The target is a bacterial Rap1a immunity protein domain-containing protein: MKKLVFLLSLFLVGTVHSDVPSIQDYKNKKSNNIYDSYIYGLESGIEWAYEHTYSKHAIEIYCKPRDLVLSAKQLRAMIDAEIDDNISFYTKYSDAPLLGLALRNAYVSSFSCN

The starting design is a 73-residue minibinder: SEEEKLKEQAEAIRELIKKGVKGISSETLRRGNIIVMKYRAAAEDEDEEFTEEDKEELAELAEEFIEAYEEQQ

The predicted pose of the binder on its target:
Amino acid sequence: MKKLVFLLSLFLVGTVHSDVPSIQDYKNKKSNNIYDSYIYGLESGIEWAYEHTYSKHAIEIYCKPRDLVLSAKQLRAMIDAEIDDNISFYTKYSDAPLLGLALRNAYVSSFSCN
Amino acid sequence: SEEEKLKEQAEAIRELIKKGVKGISSETLRRGNIIVMKYRAAAEDEDEEFTEEDKEELAELAEEFIEAYEEQQ
């Protein structure tokens, strides 16, 4: 009895990896803000990867104004626009975790350097 | 109404960006993308502010994109 309850508790901890949303999970979300922490993580990863490529190789992947700070709602609006503009692709791969790709593509298209 | 005017201005900028209007600088394209993104975020959530400065920027950019489009007609 006690060993079974303990094992069930371990299974609950072991399912955390399912928190990475697919495009379908994002589009079907019950609350607009449910993935905001994940999306901020994506933004942080993109910005720090850019900082490295810029500081080391002088490569500008995008040209976001330095004083622009994007809210979670603004980041969602960018992701939503990218999905809508490329609906065939994101429908075809709706079960894949492509929010990072969507945000990166939105950055590149919205903050063109030239 | 003001709400309809803002929506029309934002939609005009977005459509002209997608068409690829000639004579628009990269800075103006970025400003257009930013103001449309701000508008869409504010339209979906009343906690997001679309300021009077934002409304003026939106109108200025809509006019600039439309004028550039008409010049190439």
């Amino acid at each position: 009895m006690k060993k079974l309850v303990f094992l069930l508790s371990l299974f609950l901890v072991g399912t955390v990896h399912s928190d990475v949303p697919s495009i379908q999970d994002y589009k079907n979300k019950k609350s607009n803000n449910i993935y905001d922490s994940y999306i901020y993580g994506l933004e942080s990863g993109i910005e720090w990867a850019y900082e490295h490529t810029y500081s080391k190789h002088a490569i500008e992947i995008y040209c976001k104004p330095r004083d622009l700070v994007l809210s979670a709602k603004q980041l969602r609006a960018m992701i939503d626009a990218e999905i809508d503009d490329n609906i065939s692709f994101y429908t075809k791969y709706s079960d894949a975790p492509l929010l990072g790709l969507a945000l990166r593509n939105a950055y590149v298209s919205s903050f063109s350097c030239n | 109404s003001e709400e309809e005017k803002l929506k029309e201005q934002a939609e005009a900028i977005r459509e002209l960006i997608k068409k690829g209007v000639k004579g628009i600088s990269s800075e103006t394209l970025r400003r257009g993308n930013i103001i449309v993104m701000k508008y869409r975020a504010a339209a979906e959530d009343e906690d997001e502010e679309f300021t009077e400065e934002d409304k003026e920027e939106l109108a200025e950019l809509a006019e600039e994109f439309i004028e550039a489009y008409e010049e190439q007609q």

The binder meets the site mainly through its second helix. Toward one end, R30 and I34 lie against a largely nonpolar patch formed by target C63, P65, L68 and F111. In the middle, binder M37 and A41 face the target helix bearing K73, Q74 and M78, and at the far end binder D45 and E48 approach target K73. From the first helix, R14 reaches target D85.

All structures and binding outcomes here are computed predictions, not experimental measurements. Each step mutates the best design so far, the incumbent, and is judged against it.

## Step 1: K38S

K38S is predicted to be unfavorable for binding. In the incumbent, K38 sits on the second helix and only grazes target Q74. The serine variant cannot be placed on the target with confidence. Serine removes a positive charge and favors a helix less than lysine does, either of which might matter, but so marginal a contact does not itself explain the loss. K38 stays.

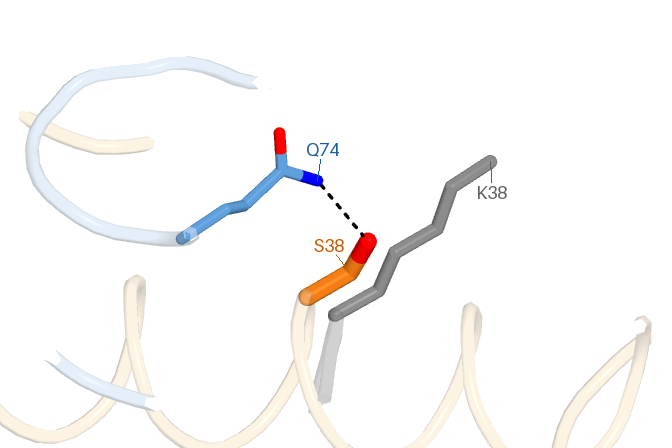
Binder K38S beside target Q74, with the old side chain in gray, the new one in orange and the target's residues in blue. Only one of the repeated predictions is pictured each time, with dashes for its possible hydrogen bonds; only those that persist from model to model count as bonds in the text.

## Step 2: S26K

S26K probably impairs binding, according to the prediction. Binder S26, near the start of the second helix, rests against N114, the target's last residue. With lysine there, no reliable arrangement of the complex emerges. A long, charged side chain may be hard to accommodate where a small one approaches the end of the target chain. The serine is kept.

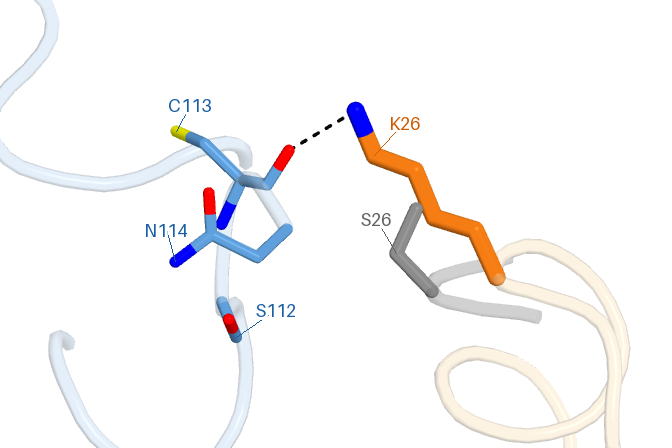
Binder S26K with target S112, C113 and N114.

## Step 3: A41Q

When A41Q is introduced, the modelled complex is weaker. The methyl group of binder A41, on the second helix, nestles against target K73 and Q74, whereas the position of the glutamine variant is uncertain. Alanine lets helices approach closely, so a reasonable inference is that the larger side chain lacks room. The incumbent stands.

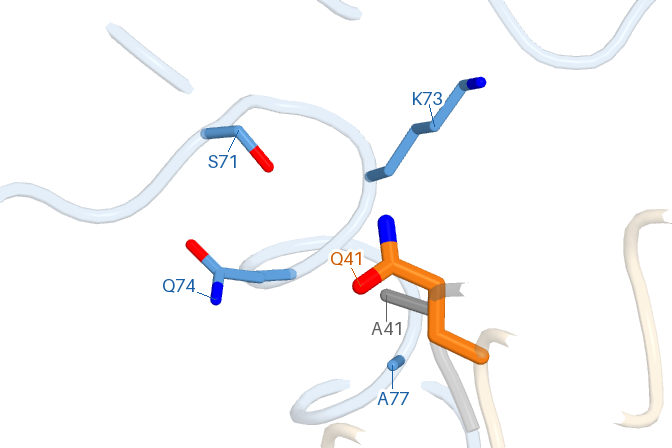
Binder A41Q with target S71, K73, Q74 and A77.

## Step 4: N33L

With N33L, the binder is expected to hold the target less avidly. N33, on the second helix, lies against target S110 and forms a hydrogen bond to its backbone. Leucine is similar in size but has no amide with which to make that bond, a plausible reason why the variant finds no convincing fit. The mutation is discarded.

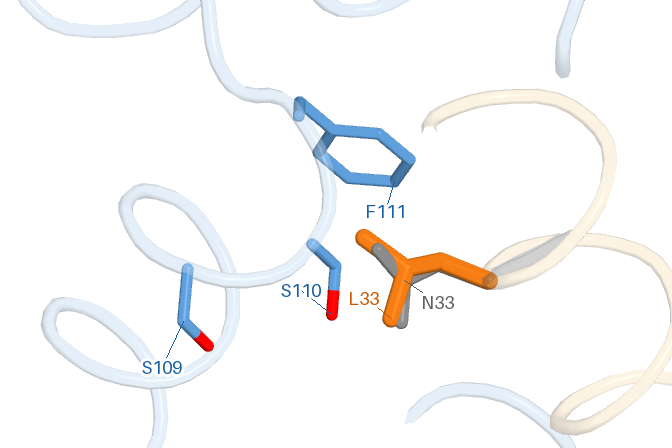
The N33L variant laid onto the incumbent's pose, with target S109, S110 and F111.

## Step 5: D45L

D45L weakens predicted binding to the target. At the end of the second helix, binder D45 touches target K73 and forms a salt bridge with it. The leucine variant gives no dependable complex from which to read new contacts. The likely difficulty is that leucine gives up a polar interaction at a charged surface and has no group with which to make another. It is not carried forward.

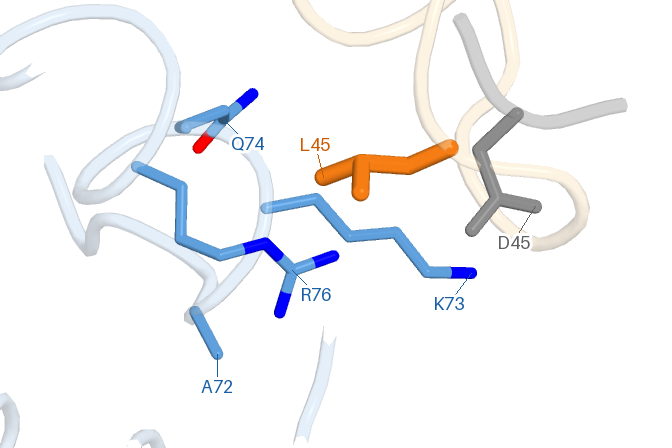
The D45L variant laid onto the incumbent's pose, with target A72, K73, Q74 and R76.

## Step 6: S26V and E48K

Together, S26V and E48K are computed to be unfavorable. In the incumbent, S26 touches target N114, while E48, in the loop after the second helix, hydrogen-bonds to target S71 and lies against target K73. The double mutant has no well-defined placement. Valine puts a branched, nonpolar group at one end of the interface, and lysine may be repelled by target K73 at the other, but their effects cannot be separated. Neither is kept.

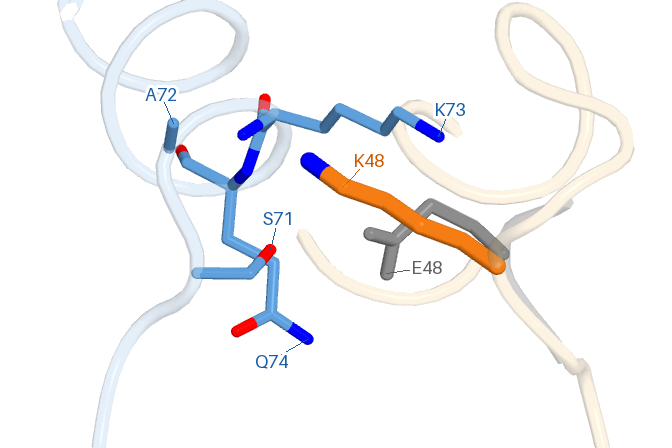
E48K in the variant laid onto the incumbent's pose, with target S71, A72, K73 and Q74.

## Step 7: R40G

The prediction is that R40G probably impairs binding. Binder R40 makes only glancing contact with target A77 and A81, yet the glycine variant cannot be positioned reliably. Glycine's flexibility is costly within a helix, so the mutation may loosen the second helix as well as removing a charge near the target. R40 remains.

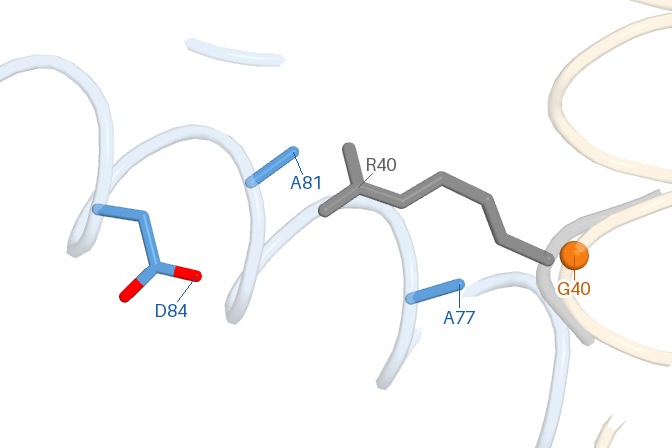
Binder R40G with target A77, A81 and D84.

## Step 8: R14L

When R14L is introduced, the predicted complex is weaker. R14 extends from the binder's first helix to form a salt bridge with target D85. Leucine has neither the reach nor the charge to do so, and how the variant would sit is unclear. The result suggests that this charge pair contributes despite lying off the main binding helix. The starting design is still the incumbent.

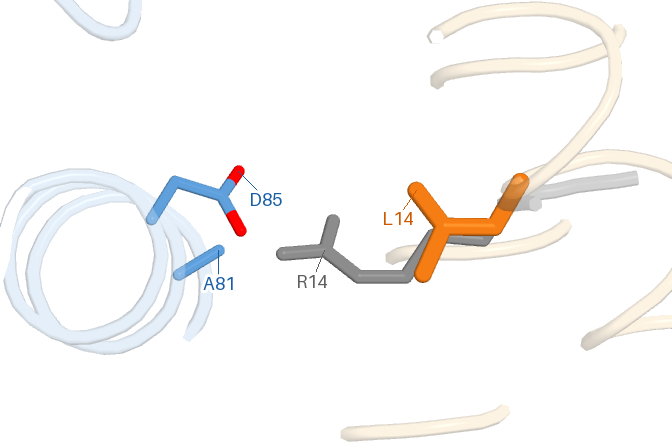
Binder R14L with target A81 and D85.

## Step 9: M37I

M37I greatly strengthens predicted binding to the target. In the middle of the second helix, M37 lies against target L70, Q74 and M78. Isoleucine keeps the contacts with Q74 and M78 but no longer reaches L70, so the gain does not come from new partners. A compact, branched side chain has less freedom to lose on binding than methionine and may seat the helix more snugly, although the contacts alone do not establish this. The variant becomes the incumbent.

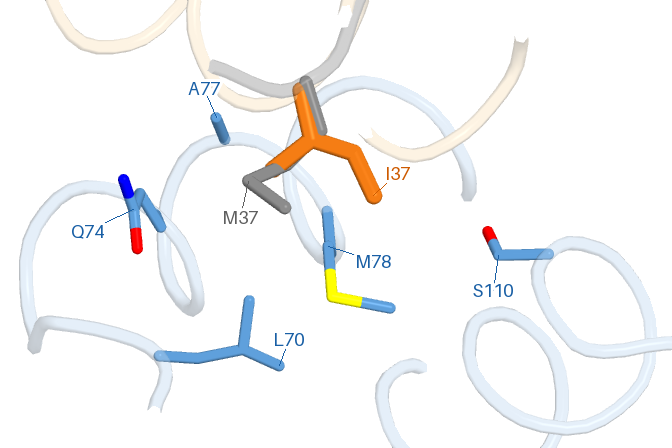
Binder M37I with target L70, Q74, A77, M78 and S110.

## Step 10: A41L

With A41L, the binder is predicted to bind far less avidly. Binder A41 sits a helical turn beyond I37, close against target K73 and Q74, and leucine in its place leaves no trustworthy model of the complex. Polar glutamine and nonpolar leucine have now both fared badly here, which points to size as the constraint. Alanine is retained.

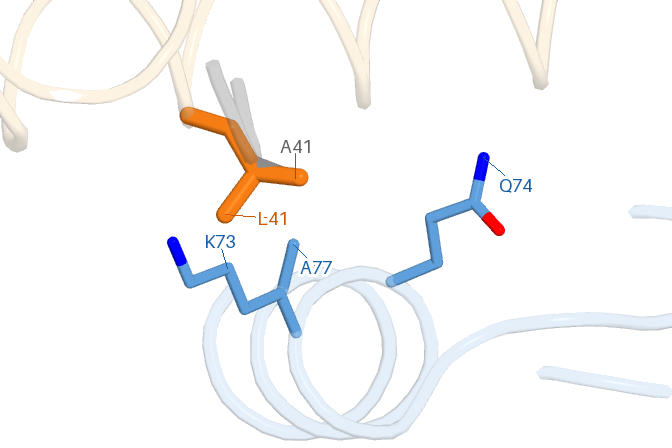
Binder A41L with target K73, Q74 and A77.

## Step 11: I24L and I37M

The pairing of I24L with I37M is strongly unfavorable in the prediction. Binder I24, in the loop before the second helix, has no consistent contact with the target, whereas I37 presses on target Q74 and M78. The variant's binding arrangement is unresolved. Since I37M undoes the large gain of step 9, it is the likelier cause, though I24L may contribute. Both isoleucines stay.

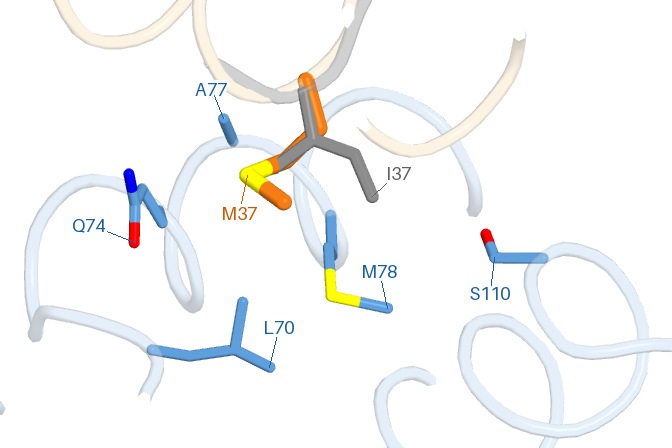
Binder I37M with target L70, Q74, A77, M78 and S110.

## Step 12: K19A

K19A probably makes no appreciable difference to modelled binding. Position 19 lies on the binder's first helix, and neither lysine nor alanine engages the target there in any sustained way. This lysine appears dispensable for recognition, but removing it brings no clear advantage, and the incumbent is unchanged.

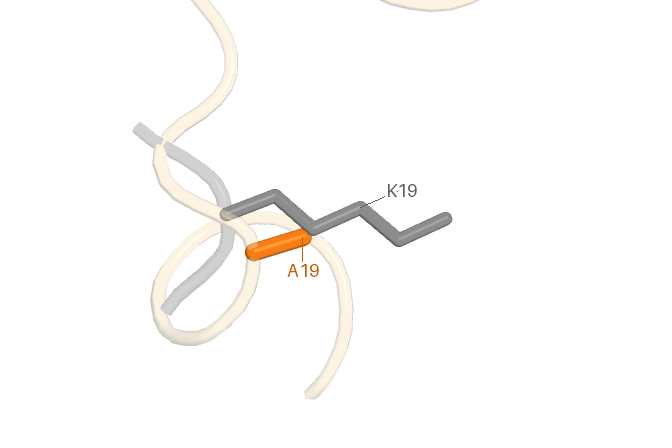
Binder K19A, with no target residue near enough to be drawn.

## Step 13: D45Y

When D45Y is introduced, the computed complex is tighter. Binder position 45 loses its salt bridge to target K73, but the tyrosine lies against target K73 and R76 and hydrogen-bonds to R76. Next door, binder E44 gains a salt bridge with target K30.

A negative charge is evidently not required here. An aromatic ring can rest along the long side chains of lysine and arginine while its hydroxyl supplies a polar contact, a combination that may explain why tyrosine helps where leucine does not. D45Y joins M37I in the incumbent.

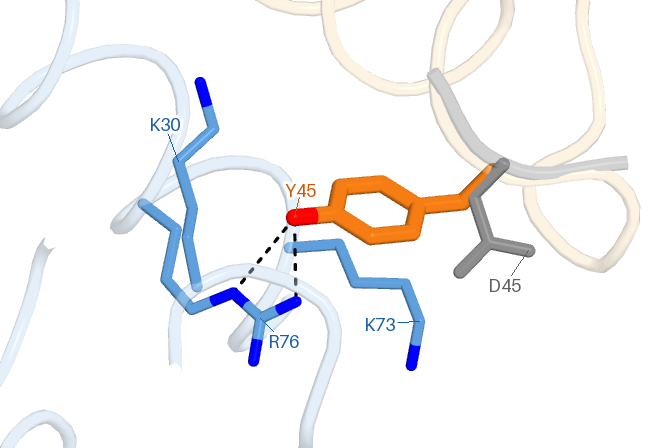
Binder D45Y with target K30, K73 and R76.

## Step 14: K18N and Y45Q

With K18N and Y45Q, the binder is expected to bind much less avidly. K18, on the first helix, only brushes target D85, while Y45 provides the packing against target K73 and R76 and the hydrogen bond to R76. No credible complex is obtained for the variant. Loss of the aromatic ring is a plausible cause, but so is loss of a positive charge near target D85, and this step cannot distinguish them. Both mutations are dropped.

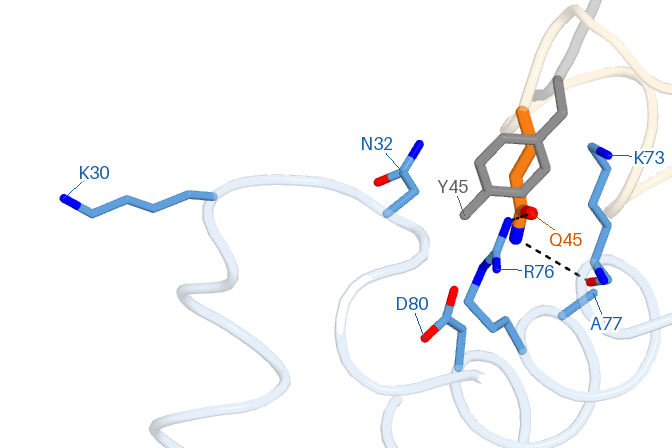
Binder Y45Q with target K30, N32, K73, R76, A77 and D80.

## Step 15: E48D and E60R

E48D and E60R together strengthen predicted binding. In the binder's loop, the shorter D48 gives up the hydrogen bond to target S71 and the contact with target K73. Position 60, on the third helix, has no persistent target contact before or after.

Other contacts shift. Binder R40 now rests on target A81 and forms a salt bridge with target D84, and binder Y45 gains a backbone hydrogen bond with target K73. Meanwhile, Y45 loses its hydrogen bond to target R76, and binder E44 its salt bridge to target K30. A small resettling of the helix could underlie the gain, but neither mutation can be credited alone. Both are carried forward.

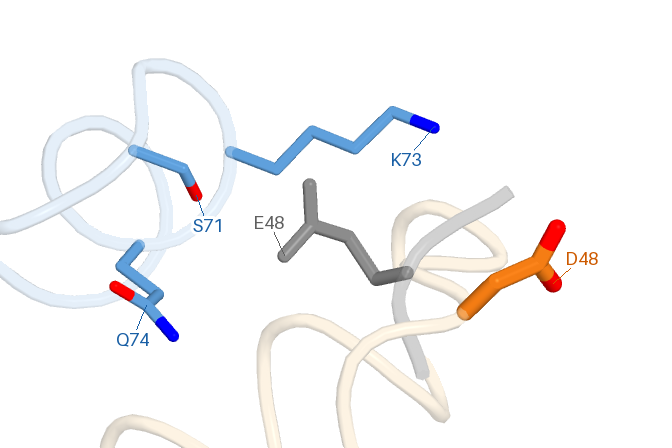
Binder E48D with target S71, K73 and Q74.

## Step 16: Y45W

Y45W is predicted to be unfavorable. In the incumbent, Y45 lies along target K73 and R76, makes the backbone hydrogen bond with K73, and also hydrogen-bonds to target D80. Tryptophan preserves the packing but not the hydrogen bonds. Binder D47 gains a salt bridge with target K73, while binder R40 slips off target A81. Aromatic surface alone seems insufficient, and tyrosine's smaller ring and hydroxyl may suit this charged edge better. Y45 stays.

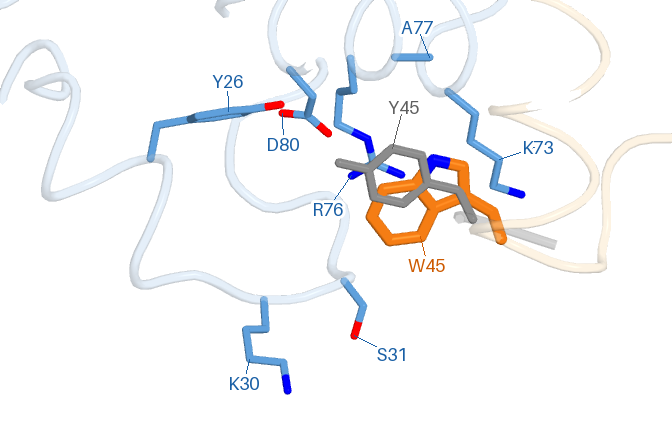
Binder Y45W with target Y26, K30, S31, K73, R76, A77 and D80.

## Step 17: R30L and I37V

R30L with I37V probably impairs binding, as modelled. Both lie on the second helix. Binder R30 touches target C63 and F111 and hydrogen-bonds to the backbone of target S112; leucine keeps F111, exchanges C63 for target P65, and loses the bond. Binder V37 meets target Q74 and M78 as isoleucine does, with one carbon fewer. The missing hydrogen bond, looser central packing or both could be responsible. Neither mutation is adopted.

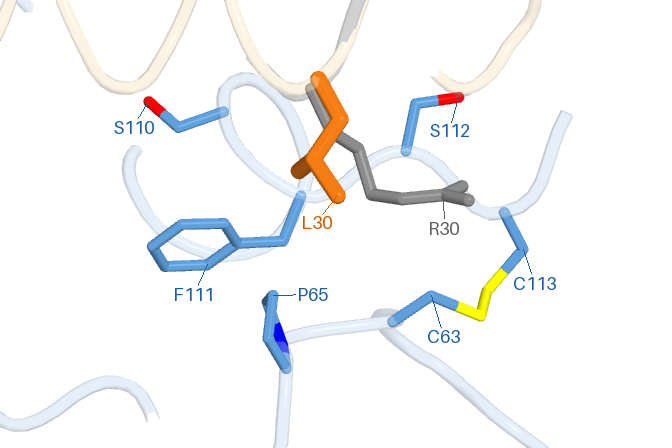
Binder R30L with target C63, P65, S110, F111, S112 and C113.

## The final design and what the site favors

The best design overall comes from step 15. It carries M37I, D45Y, E48D and E60R, has a confidently modelled interface, and is predicted to bind far better than the start.

Its sequence is: SEEEKLKEQAEAIRELIKKGVKGISSETLRRGNIIVIKYRAAAEYEDDEFTEEDKEELARLAEEFIEAYEEQQ

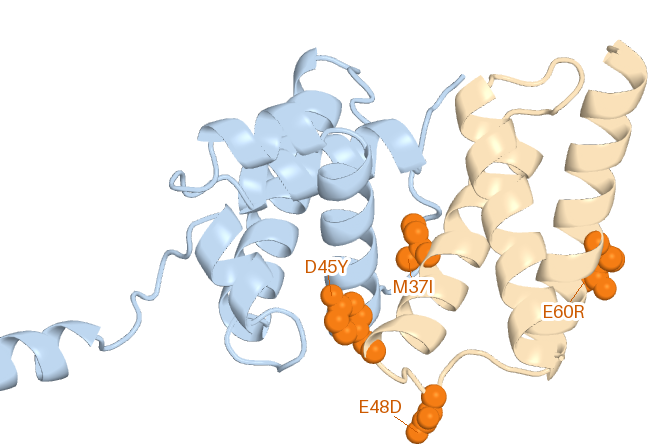
The whole final complex, with the target in pale blue, the binder in pale orange and the side chains that differ from the start as orange spheres.

The predictions favor a binder helix with a closely fitted, nonpolar center. Isoleucine at position 37, against target Q74 and M78, gives the largest gain, and position 41 does best as a small alanine. Binder I34 covers target P65, L68 and F111, although no alternative is tested. At position 45 the preference is for tyrosine, which combines packing along target K73 and R76 with a hydrogen bond to target D80.

Around this center, the predictions favor polar side chains matched to the target. Binder S26, R30 and N33 hydrogen-bond to the backbone of target N114, S112 and S110, respectively. Positive residues suit the acidic patch, where binder R14 and K18 pair with target D85, and binder R40 with target D84. Binder D48 and R60 are supported only as a pair, and neither holds the target directly.

The changes to avoid, on this computed evidence, are added bulk at binder position 41, a return to methionine at 37, lysine at 26, glycine at 40 or serine at 38 within the binding helix, and leucine in place of a side chain that makes a salt bridge or hydrogen bond to the target.